The target is a bacterial methylated-DNA--[protein]-cysteine S-methyltransferase: MKLDKNIKIRPFAEQVYQITKKIKVGQVATYRQIAQAIGKPLAARAVGQVLHNNPFAPQVPCHRVIKSDGRLGGFARGSKKKLSLLRQEGIIIKNNSLDLNKYQAKL

The starting antibody Fv, its heavy (HC) and light (LC) chains each numbered sequentially: VH: QVQLQQWGAGLLKPSETLSLTCGVYGESLKYALWSWVRQPPGKRLEWIGEIDVIGVSKYHPSLKSRVTISLDMSKNQFSLNLTSVTAADTAVYFCARESLSPVPKGDPWGQGTLVTVSS VL: DIQMTQSPSFVSASVGDRVTITCRASQGISYDLAWYQQKPGKAPKLVIYAASKLESGVPSRFSGSGSGTEFTLTISSLQPEDFATYYCQHEGDYSSFGQGTKLEIK

Co-folded model of the target and the binder:
């Protein structure tokens, strides 16, 4: 991943980005999954904050990170854009929610 | 650089169908939402609707029964049809790109088309 | 349907002044708010997205803040080119614009 020269990456944010990059097209992960994968299981909110400010989209695919209940959650340019990106990747979404059992990546 | 150019008839009679086309130059229709917005003279901007490359559309509830937004991937264009026009539909109509990236790429608008509905 | 209300509707100000424009959403919209600048006869131009993020090429004298239902656009030192009409926009399933704030030279 190439970084903008004017952006300093903190160790936590870098860990979030590296784990998020593992989510393939057609898959999703939860904020909790990412927090667990970096060894900080109580940091799901902080993961969300890092991804909200993600300057490396779409190479770091923050649109593929959703809530544990299967709802899409937030996105930097609004939830409708997150919905459109996921649908273009072949994910079926009904009522702003998806089936985690079908699409959840293993991290 | 993405550029949007729009065209279509600007003078209509009541009950006719408004038809506008927006051509997209410099980028594929993928990875954006393609929208139409109108502005009646002296009034606020009014969002009409949007469509993505898969053909999923959303329309303002007040216009949903009369509006269709369509894509033509082969021509890299999208269009607006608004049926059964009245004087209330007189406005400047804009097409617009809304990037799906969290970091926008300048989200350009078309130049605008004045559509007048006369008796 | 989410209604967006701007205040004030009209501002008379001088070059160098600090101006603040507010936008209120009828329901919580998180950070899903954009600010646009529109000059007569022109298409709107994006100034602020995601409530507080500056669009590329927009001068740093523009800033946005707020979340939920209350949002603010601030111009810290007006320049001649800033006199225009400003609109807030909610970017949800059914997008909507505020009624606009016309910023005129005093």
């Amino acid at each position: 991943m190439k970084l903008d020269k004017n952006i300093k990456i903190r160790p936590f944010a870098e860990q979030v980005y590296q784990i998020t990059k593992k989510i393939k097209v057609g898959q999703v992960a939860t904020y909790r999954q990412i927090a667990q994968a970096i060894g900080k299981p109580l940091a799901a909110r902080a993961v969300g904050q890092v991804l909200h400010n993600n300057p490396f989209a779409p190479q770091v695919p923050c649109h593929r990170v959703i809530k544990s209940d299967g709802r899409l959650g937030g996105f930097a340019r609004g939830s409708k854009k997150k919905l459109s990106l996921l649908r273009q990747e072949g994910i079926i979404i009904k009522n702003n929610s998806l089936d985690l059992n079908k699409y959840q990546a293993k991290l | 650089q993405v550029q949007l150019q729009q065209w279509g008839a600007g003078l209509l009679k009541p009950s006719e169908t408004l038809s506008l086309t927006c051509g997209v130059y410099g980028e594929s229709l993928k990875y954006a939402l393609w929208s139409w917005v109108r502005q009646p003279p002296g009034k606020r901007l009014e969002w009409i609707g949007e469509i993505d490359v898969i053909g999923v559309s959303k329309y303002h509830p007040s216009l949903k029964s009369r509006v269709t937004i369509s894509l033509d991937m082969s021509k890299n264009q999208f269009s607006l049809n608004l049926t059964s026009v009245t004087a209330a539909d007189t406005a400047v109509y804009f097409c617009a790109r809304e990037s799906l990236s969290p970091v926008p790429k300048g989200d350009p608008w078309g130049q605008g088309t004045l559509v007048t509905v006369s008796s | 349907d989410i209604q967006m209300t701007q205040s004030p509707s009209f501002v008379s100000a001088s070059v160098g002044d600090r101006v603040t424009i507010t936008c209120r959403a009828s329901q919580g919209i998180s950070y899903d708010l954009a600010w646009y600048q529109q000059k007569p006869g022109k298409a709107p131009k994006l100034v602020i997205y995601a409530a507080s993020k500056l669009e590329s090429g927009v001068p740093s004298r523009f800033s946005g803040s707020g979340s939920g239902t209350e949002f603010t656009l601030t111009i810290s030192s007006l320049q001649p080119e800033d006199f225009a009409t400003y609109y807030c926009q909610h970017e949800g399933d059914y997008s909507s614009f505020g009624q606009g704030t016309k910023l005129e030279i005093k």

All structures and effects described here are computed predictions of the binding interface, not measurements.

## Round 1: HC L100R and LC K53Q

HC Leu100, in CDR-H3, rests against target Lys81, Ser84 and Leu85, while LC Lys53 hydrogen-bonds to the backbone of target His52. Together the mutations are predicted to diminish binding. No reliable binding mode emerges, so the starting design remains the template. Arginine may be unwelcome beside the positive charge of Lys81.

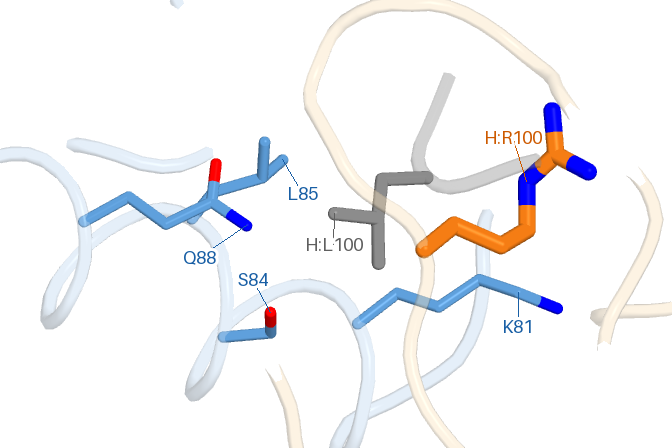
HC L100R with target Lys81, Ser84, Leu85 and Gln88 (old side chain gray, new one orange, target residues blue). In every panel, a dashed line is a polar contact in that particular model; some don't hold up in repeat predictions, and the text doesn't count them.

## Round 2: HC D52N and I54L

In CDR-H2, HC Asp52 hydrogen-bonds to target Ser84, and HC Ile54 lies against target Arg87 and Gln88. Predicted binding diminishes, and the variant cannot be placed with confidence. Neutral asparagine may accept the serine's hydrogen bond less well, though this pair does not isolate the cause.

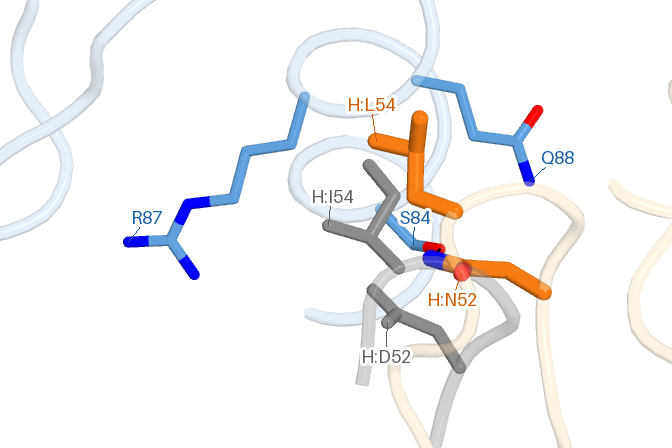
HC D52N and I54L with target Ser84, Arg87 and Gln88.

## Round 3: HC L100K and P104N

HC Leu100 covers target Lys81, Ser84 and Leu85, and HC Pro104 leans on target Arg77. Replacing both is predicted to diminish binding, leaving the pose uncertain. A positive charge again displaces the leucine, and losing proline may also loosen the loop.

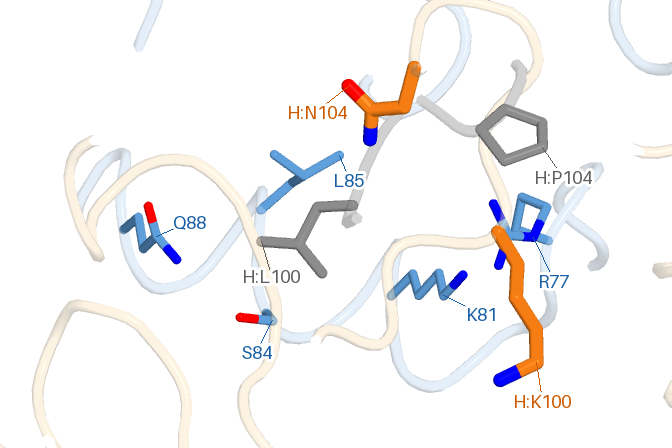
HC L100K and P104N, laid onto the template's pose, with target Arg77, Lys81, Ser84 and Leu85.

## Round 4: LC D32S and E91D

LC Asp32 grazes target Gly78 and Ser79, while LC Glu91 brushes target Arg77, Lys80 and Lys81. The model predicts diminished binding and offers no dependable complex. Removing one acid and shortening the other may weaken attraction to this basic patch.

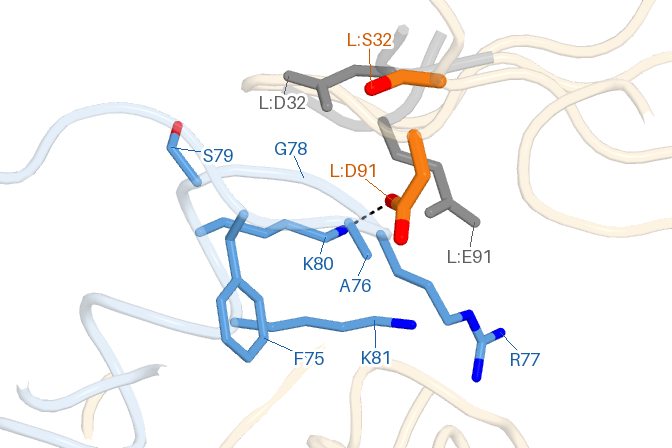
LC E91D and D32S with target Arg77, Gly78, Ser79, Lys80 and Lys81.

## Round 5: HC E50V and L100W

HC Glu50 forms a salt bridge with target Lys80, and HC Leu100 meets target Lys81, Ser84 and Leu85. This pair is expected to diminish binding, and its placement is unresolved. Valine cannot pair with a charge, and tryptophan may be too bulky for the leucine's place.

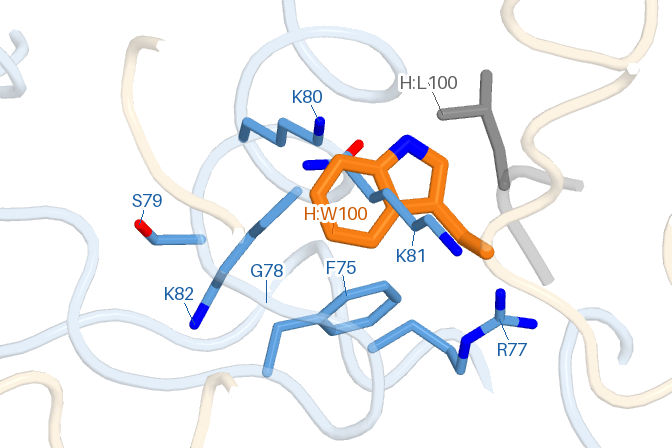
HC L100W, laid onto the template's pose, with target Phe75, Arg77, Lys80 and Lys81.

## Round 6: HC S99R and P102F

HC Ser99 skims target Arg77 and Lys81, while HC Pro102 nestles against target Ala57 and Phe75. Binding is predicted to diminish, with no trustworthy pose, so the template is still the starting design. Arginine may repel its basic neighbours, and phenylalanine may disturb the loop's shape.

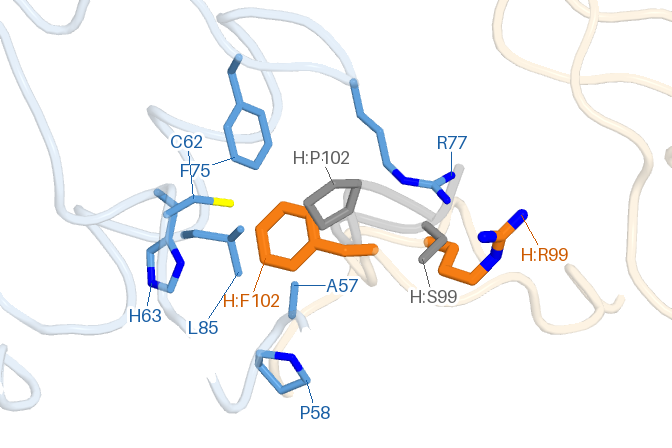
HC P102F and S99R with target Ala57, Phe75 and Arg77.

## Round 7: HC K58Y and S101Y

HC Lys58, in CDR-H2, has no lasting contact with the target, and HC Ser101, in CDR-H3, only brushes target Ala57 and Arg77. The two tyrosines are predicted to boost binding greatly, and this variant becomes the template.

HC Tyr58 lies against target Lys80, while HC Tyr101 reaches target Pro58 and Leu85. Nearby, HC Leu33 moves from Lys80 to Lys81, HC Tyr31 gains packing with target Gln88, and the LC Asp93 backbone hydrogen-bonds to Lys80. The rings probably help by covering nonpolar surface, including the lysine's hydrocarbon stem, though their shares cannot be separated.

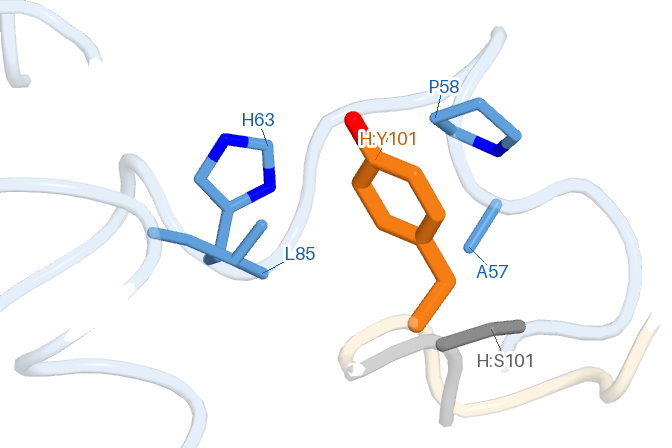
HC S101Y with target Ala57, Pro58, His63 and Leu85.

## Round 8: HC L33W and E50D

HC Leu33, in CDR-H1, touches target Lys81, and HC Glu50 pairs with target Lys80. Predicted binding diminishes sharply. HC Trp33 spans target Lys80, Lys81 and Ser84, and HC Asp50 keeps the salt bridge, but the pose shifts. HC Tyr31 loses target Gln88, and HC Ile54 loses target Arg87. Accommodating a larger ring and a shorter acid seems to cost contacts farther along the helix.

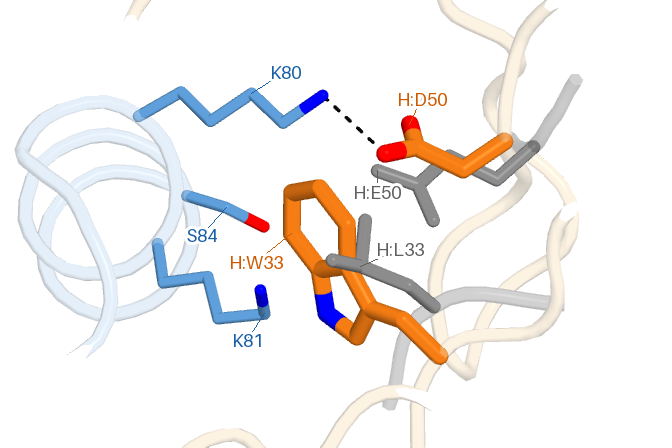
HC L33W and E50D with target Lys80, Lys81 and Ser84.

## Round 9: HC P102L and K105G

In the template, HC Pro102 sits against target Ala57 and Cys62, whereas HC Lys105 makes no consistent contact. The mutations are predicted to diminish binding greatly. HC Leu102 merely grazes target Arg77, HC Gly105 finds no steady partner, and HC Val103 leaves target Pro55. Losing proline and gaining glycine may both make the loop too flexible.

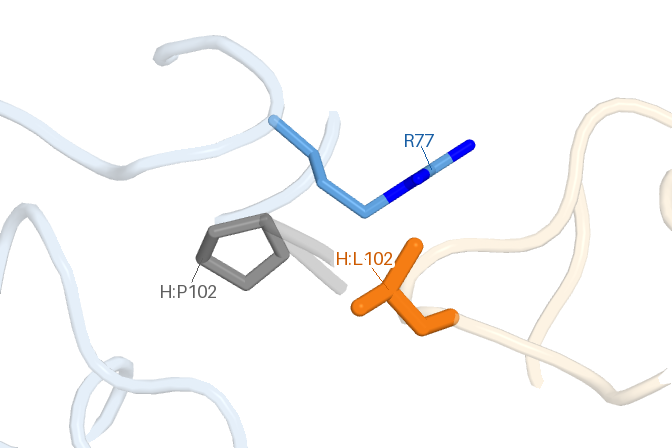
HC P102L with target Arg77, the old binder laid onto the new pose.

## Round 10: HC Y58F and L100F

HC Tyr58 rests on target Lys80, and HC Leu100 on target Lys81, Ser84 and Leu85. With phenylalanine at both positions, computed binding diminishes steeply and no convincing pose remains. Every replacement of HC Leu100 so far has unsettled the complex, suggesting a snug fit, although the lost tyrosine hydroxyl could also matter.

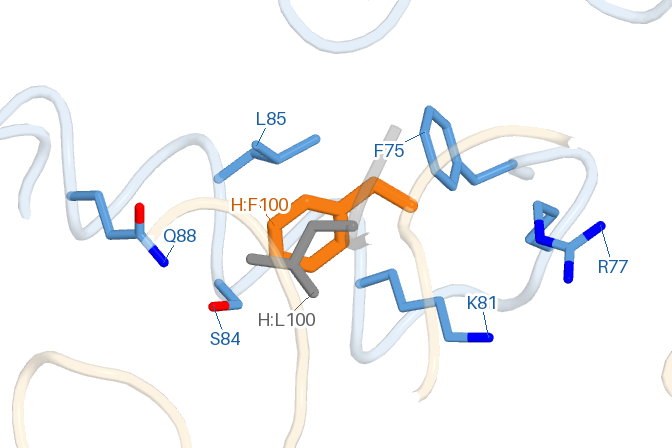
HC L100F with target Lys81, Ser84, Leu85 and Gln88.

## Round 11: HC V56I and V103S

HC Val56 lightly touches target Arg87, and HC Val103 packs against target Pro55. A large drop in binding is predicted. HC Ile56 remains peripheral, HC Ser103 holds no stable contact, and HC Tyr31 and HC Ile54 both release target Gln88. Small, polar serine is probably a poor partner for the proline ring.

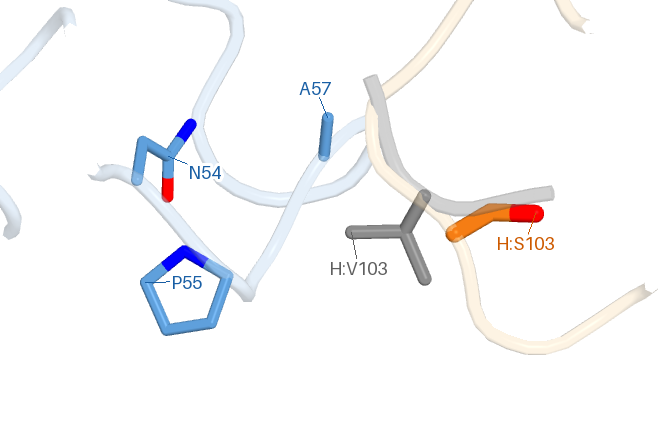
HC V103S with target Asn54, Pro55 and Ala57.

## Round 12: HC L33F and I54L

HC Leu33 contacts target Lys81, and HC Ile54 contacts target Arg87 and Gln88. This combination is predicted to boost binding and becomes the new template.

HC Phe33 covers both target Lys80 and Lys81, HC Leu54 keeps the isoleucine's partners, and HC Tyr31 regains target Leu85. Phenylalanine may suit the lysine stems without the displacement seen when tryptophan accompanied HC E50D, though neither mutation is tested alone. Leucine's acceptance here also points toward HC D52N as the liability in round 2.

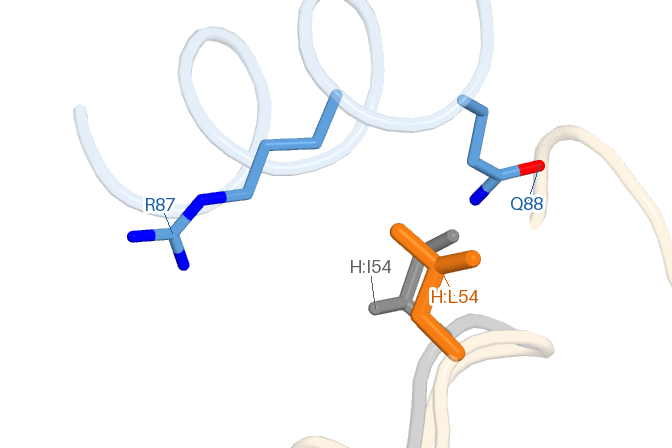
HC I54L with target Arg87 and Gln88.

## Round 13: HC S99D and LC D32T

HC Ser99 is in marginal contact with target Arg77 and Lys81, and LC Asp32 now hydrogen-bonds to the Arg77 backbone. Predicted binding is essentially unchanged, so the template stays. The HC Asp99 backbone hydrogen-bonds to Lys81, but LC Thr32 only skims target Ala76, Arg77 and Gly78, and HC Leu100 loses target Ser84. The gain and losses plausibly cancel.

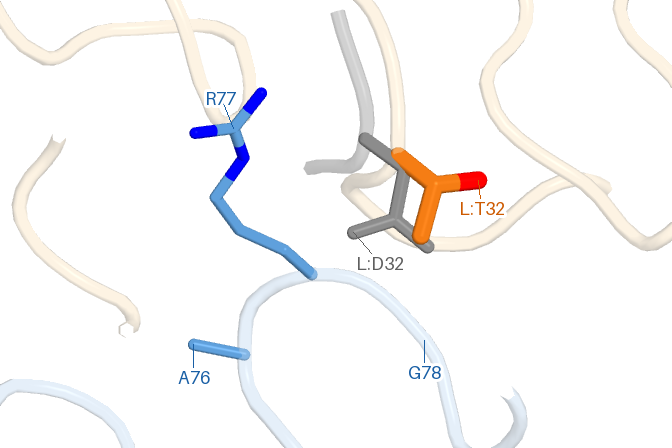
LC D32T with target Ala76, Arg77 and Gly78.

## Round 14: HC Y101S and P102D

HC Tyr101 covers target Pro58 and Leu85, and its backbone hydrogen-bonds to target Arg77. HC Pro102 meets target Ala57 and Phe75. Exchanging both is predicted to diminish binding severely. HC Ser101 and HC Asp102 make only glancing contacts around Ala57 and Arg77, suggesting that small polar groups cannot replace rings on this nonpolar surface.

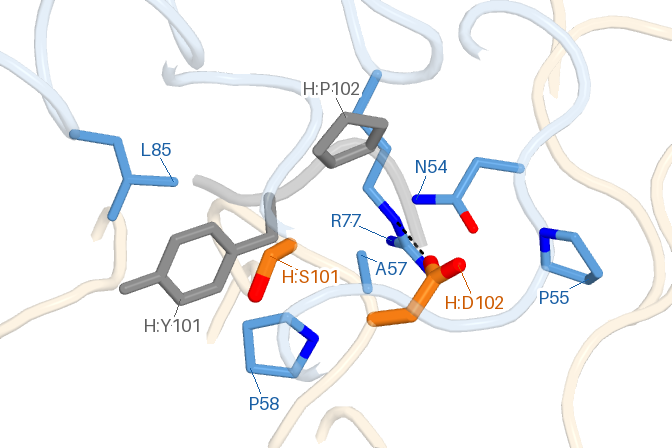
HC P102D and Y101S with target Ala57, Pro58, Arg77 and Leu85, the old binder laid onto the new pose.

## Round 15: HC Y101R and V103L

HC Tyr101 engages target Pro58, Leu85 and Arg77, while HC Val103 sits on target Pro55. Here the model expects greatly diminished binding. HC Arg101 retains only Pro58, HC Leu103 has no persistent contact, and HC Glu98 loses its salt bridge to target Lys81. Arginine may upset the local charge pairing. Since leucine, like serine, misses Pro55, HC position 103 seems to need valine's shape as well as its hydrophobicity.

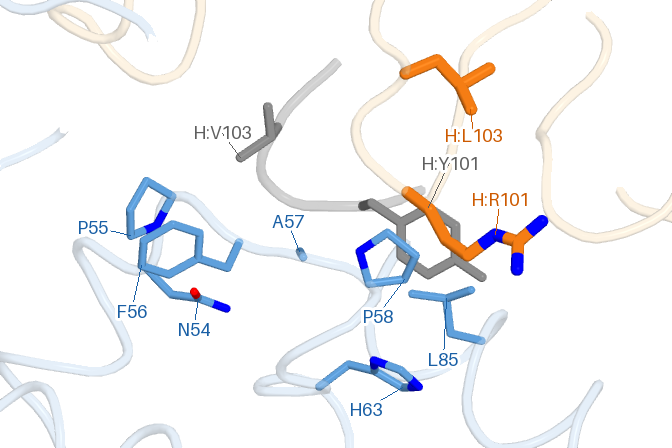
HC Y101R and V103L with target Pro55, Ala57, Pro58 and Leu85.

## What the target wants

The best design is the round 12 template, carrying HC L33F, I54L, K58Y and S101Y. It has a confidently modelled interface and is predicted to bind far better than the start.

Its sequences are: VH: QVQLQQWGAGLLKPSETLSLTCGVYGESLKYAFWSWVRQPPGKRLEWIGEIDVLGVSYYHPSLKSRVTISLDMSKNQFSLNLTSVTAADTAVYFCARESLYPVPKGDPWGQGTLVTVSS VL: DIQMTQSPSFVSASVGDRVTITCRASQGISYDLAWYQQKPGKAPKLVIYAASKLESGVPSRFSGSGSGTEFTLTISSLQPEDFATYYCQHEGDYSSFGQGTKLEIK

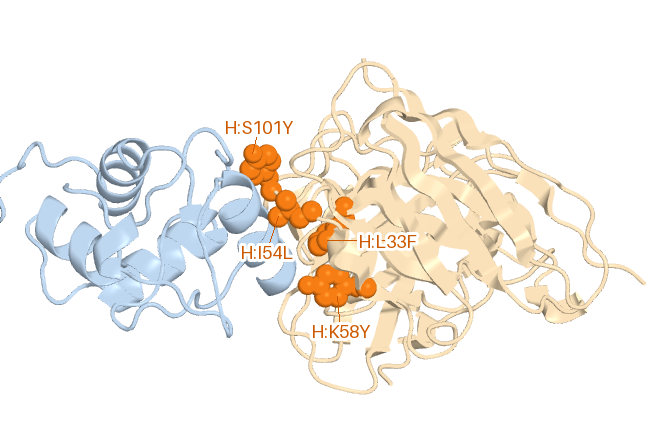
The final complex, with the target pale blue, the binder pale orange and side chains that differ from the start as orange spheres.

The predictions favor meeting target Arg77, Lys80 and Lys81 with both acids and rings. HC Glu50 pairs with Lys80, HC Glu98 with Arg77 and Lys81, and LC Glu91 with Arg77, while HC Phe33 and HC Tyr58 pack against the lysines. Along the same target helix, the models favor HC Asp52 accepting a hydrogen bond from Ser84, HC Leu100 fitted against Lys81, Ser84 and Leu85, and nonpolar contact from HC Tyr31, Val53 and Leu54 around Gln88.

The rest of CDR-H3 fares best with HC Tyr101 over target Pro58 and Leu85, HC Pro102 against target Ala57 and Phe75, HC Val103 on target Pro55, and HC Pro104 on target Arg77.

Because mutations come in pairs, individual preferences remain inferences. Overall, the predictions argue against adding positive charge to CDR-H3, enlarging HC Leu100, replacing the loop's prolines or valine, and removing or shortening the acids that face the target's basic patch.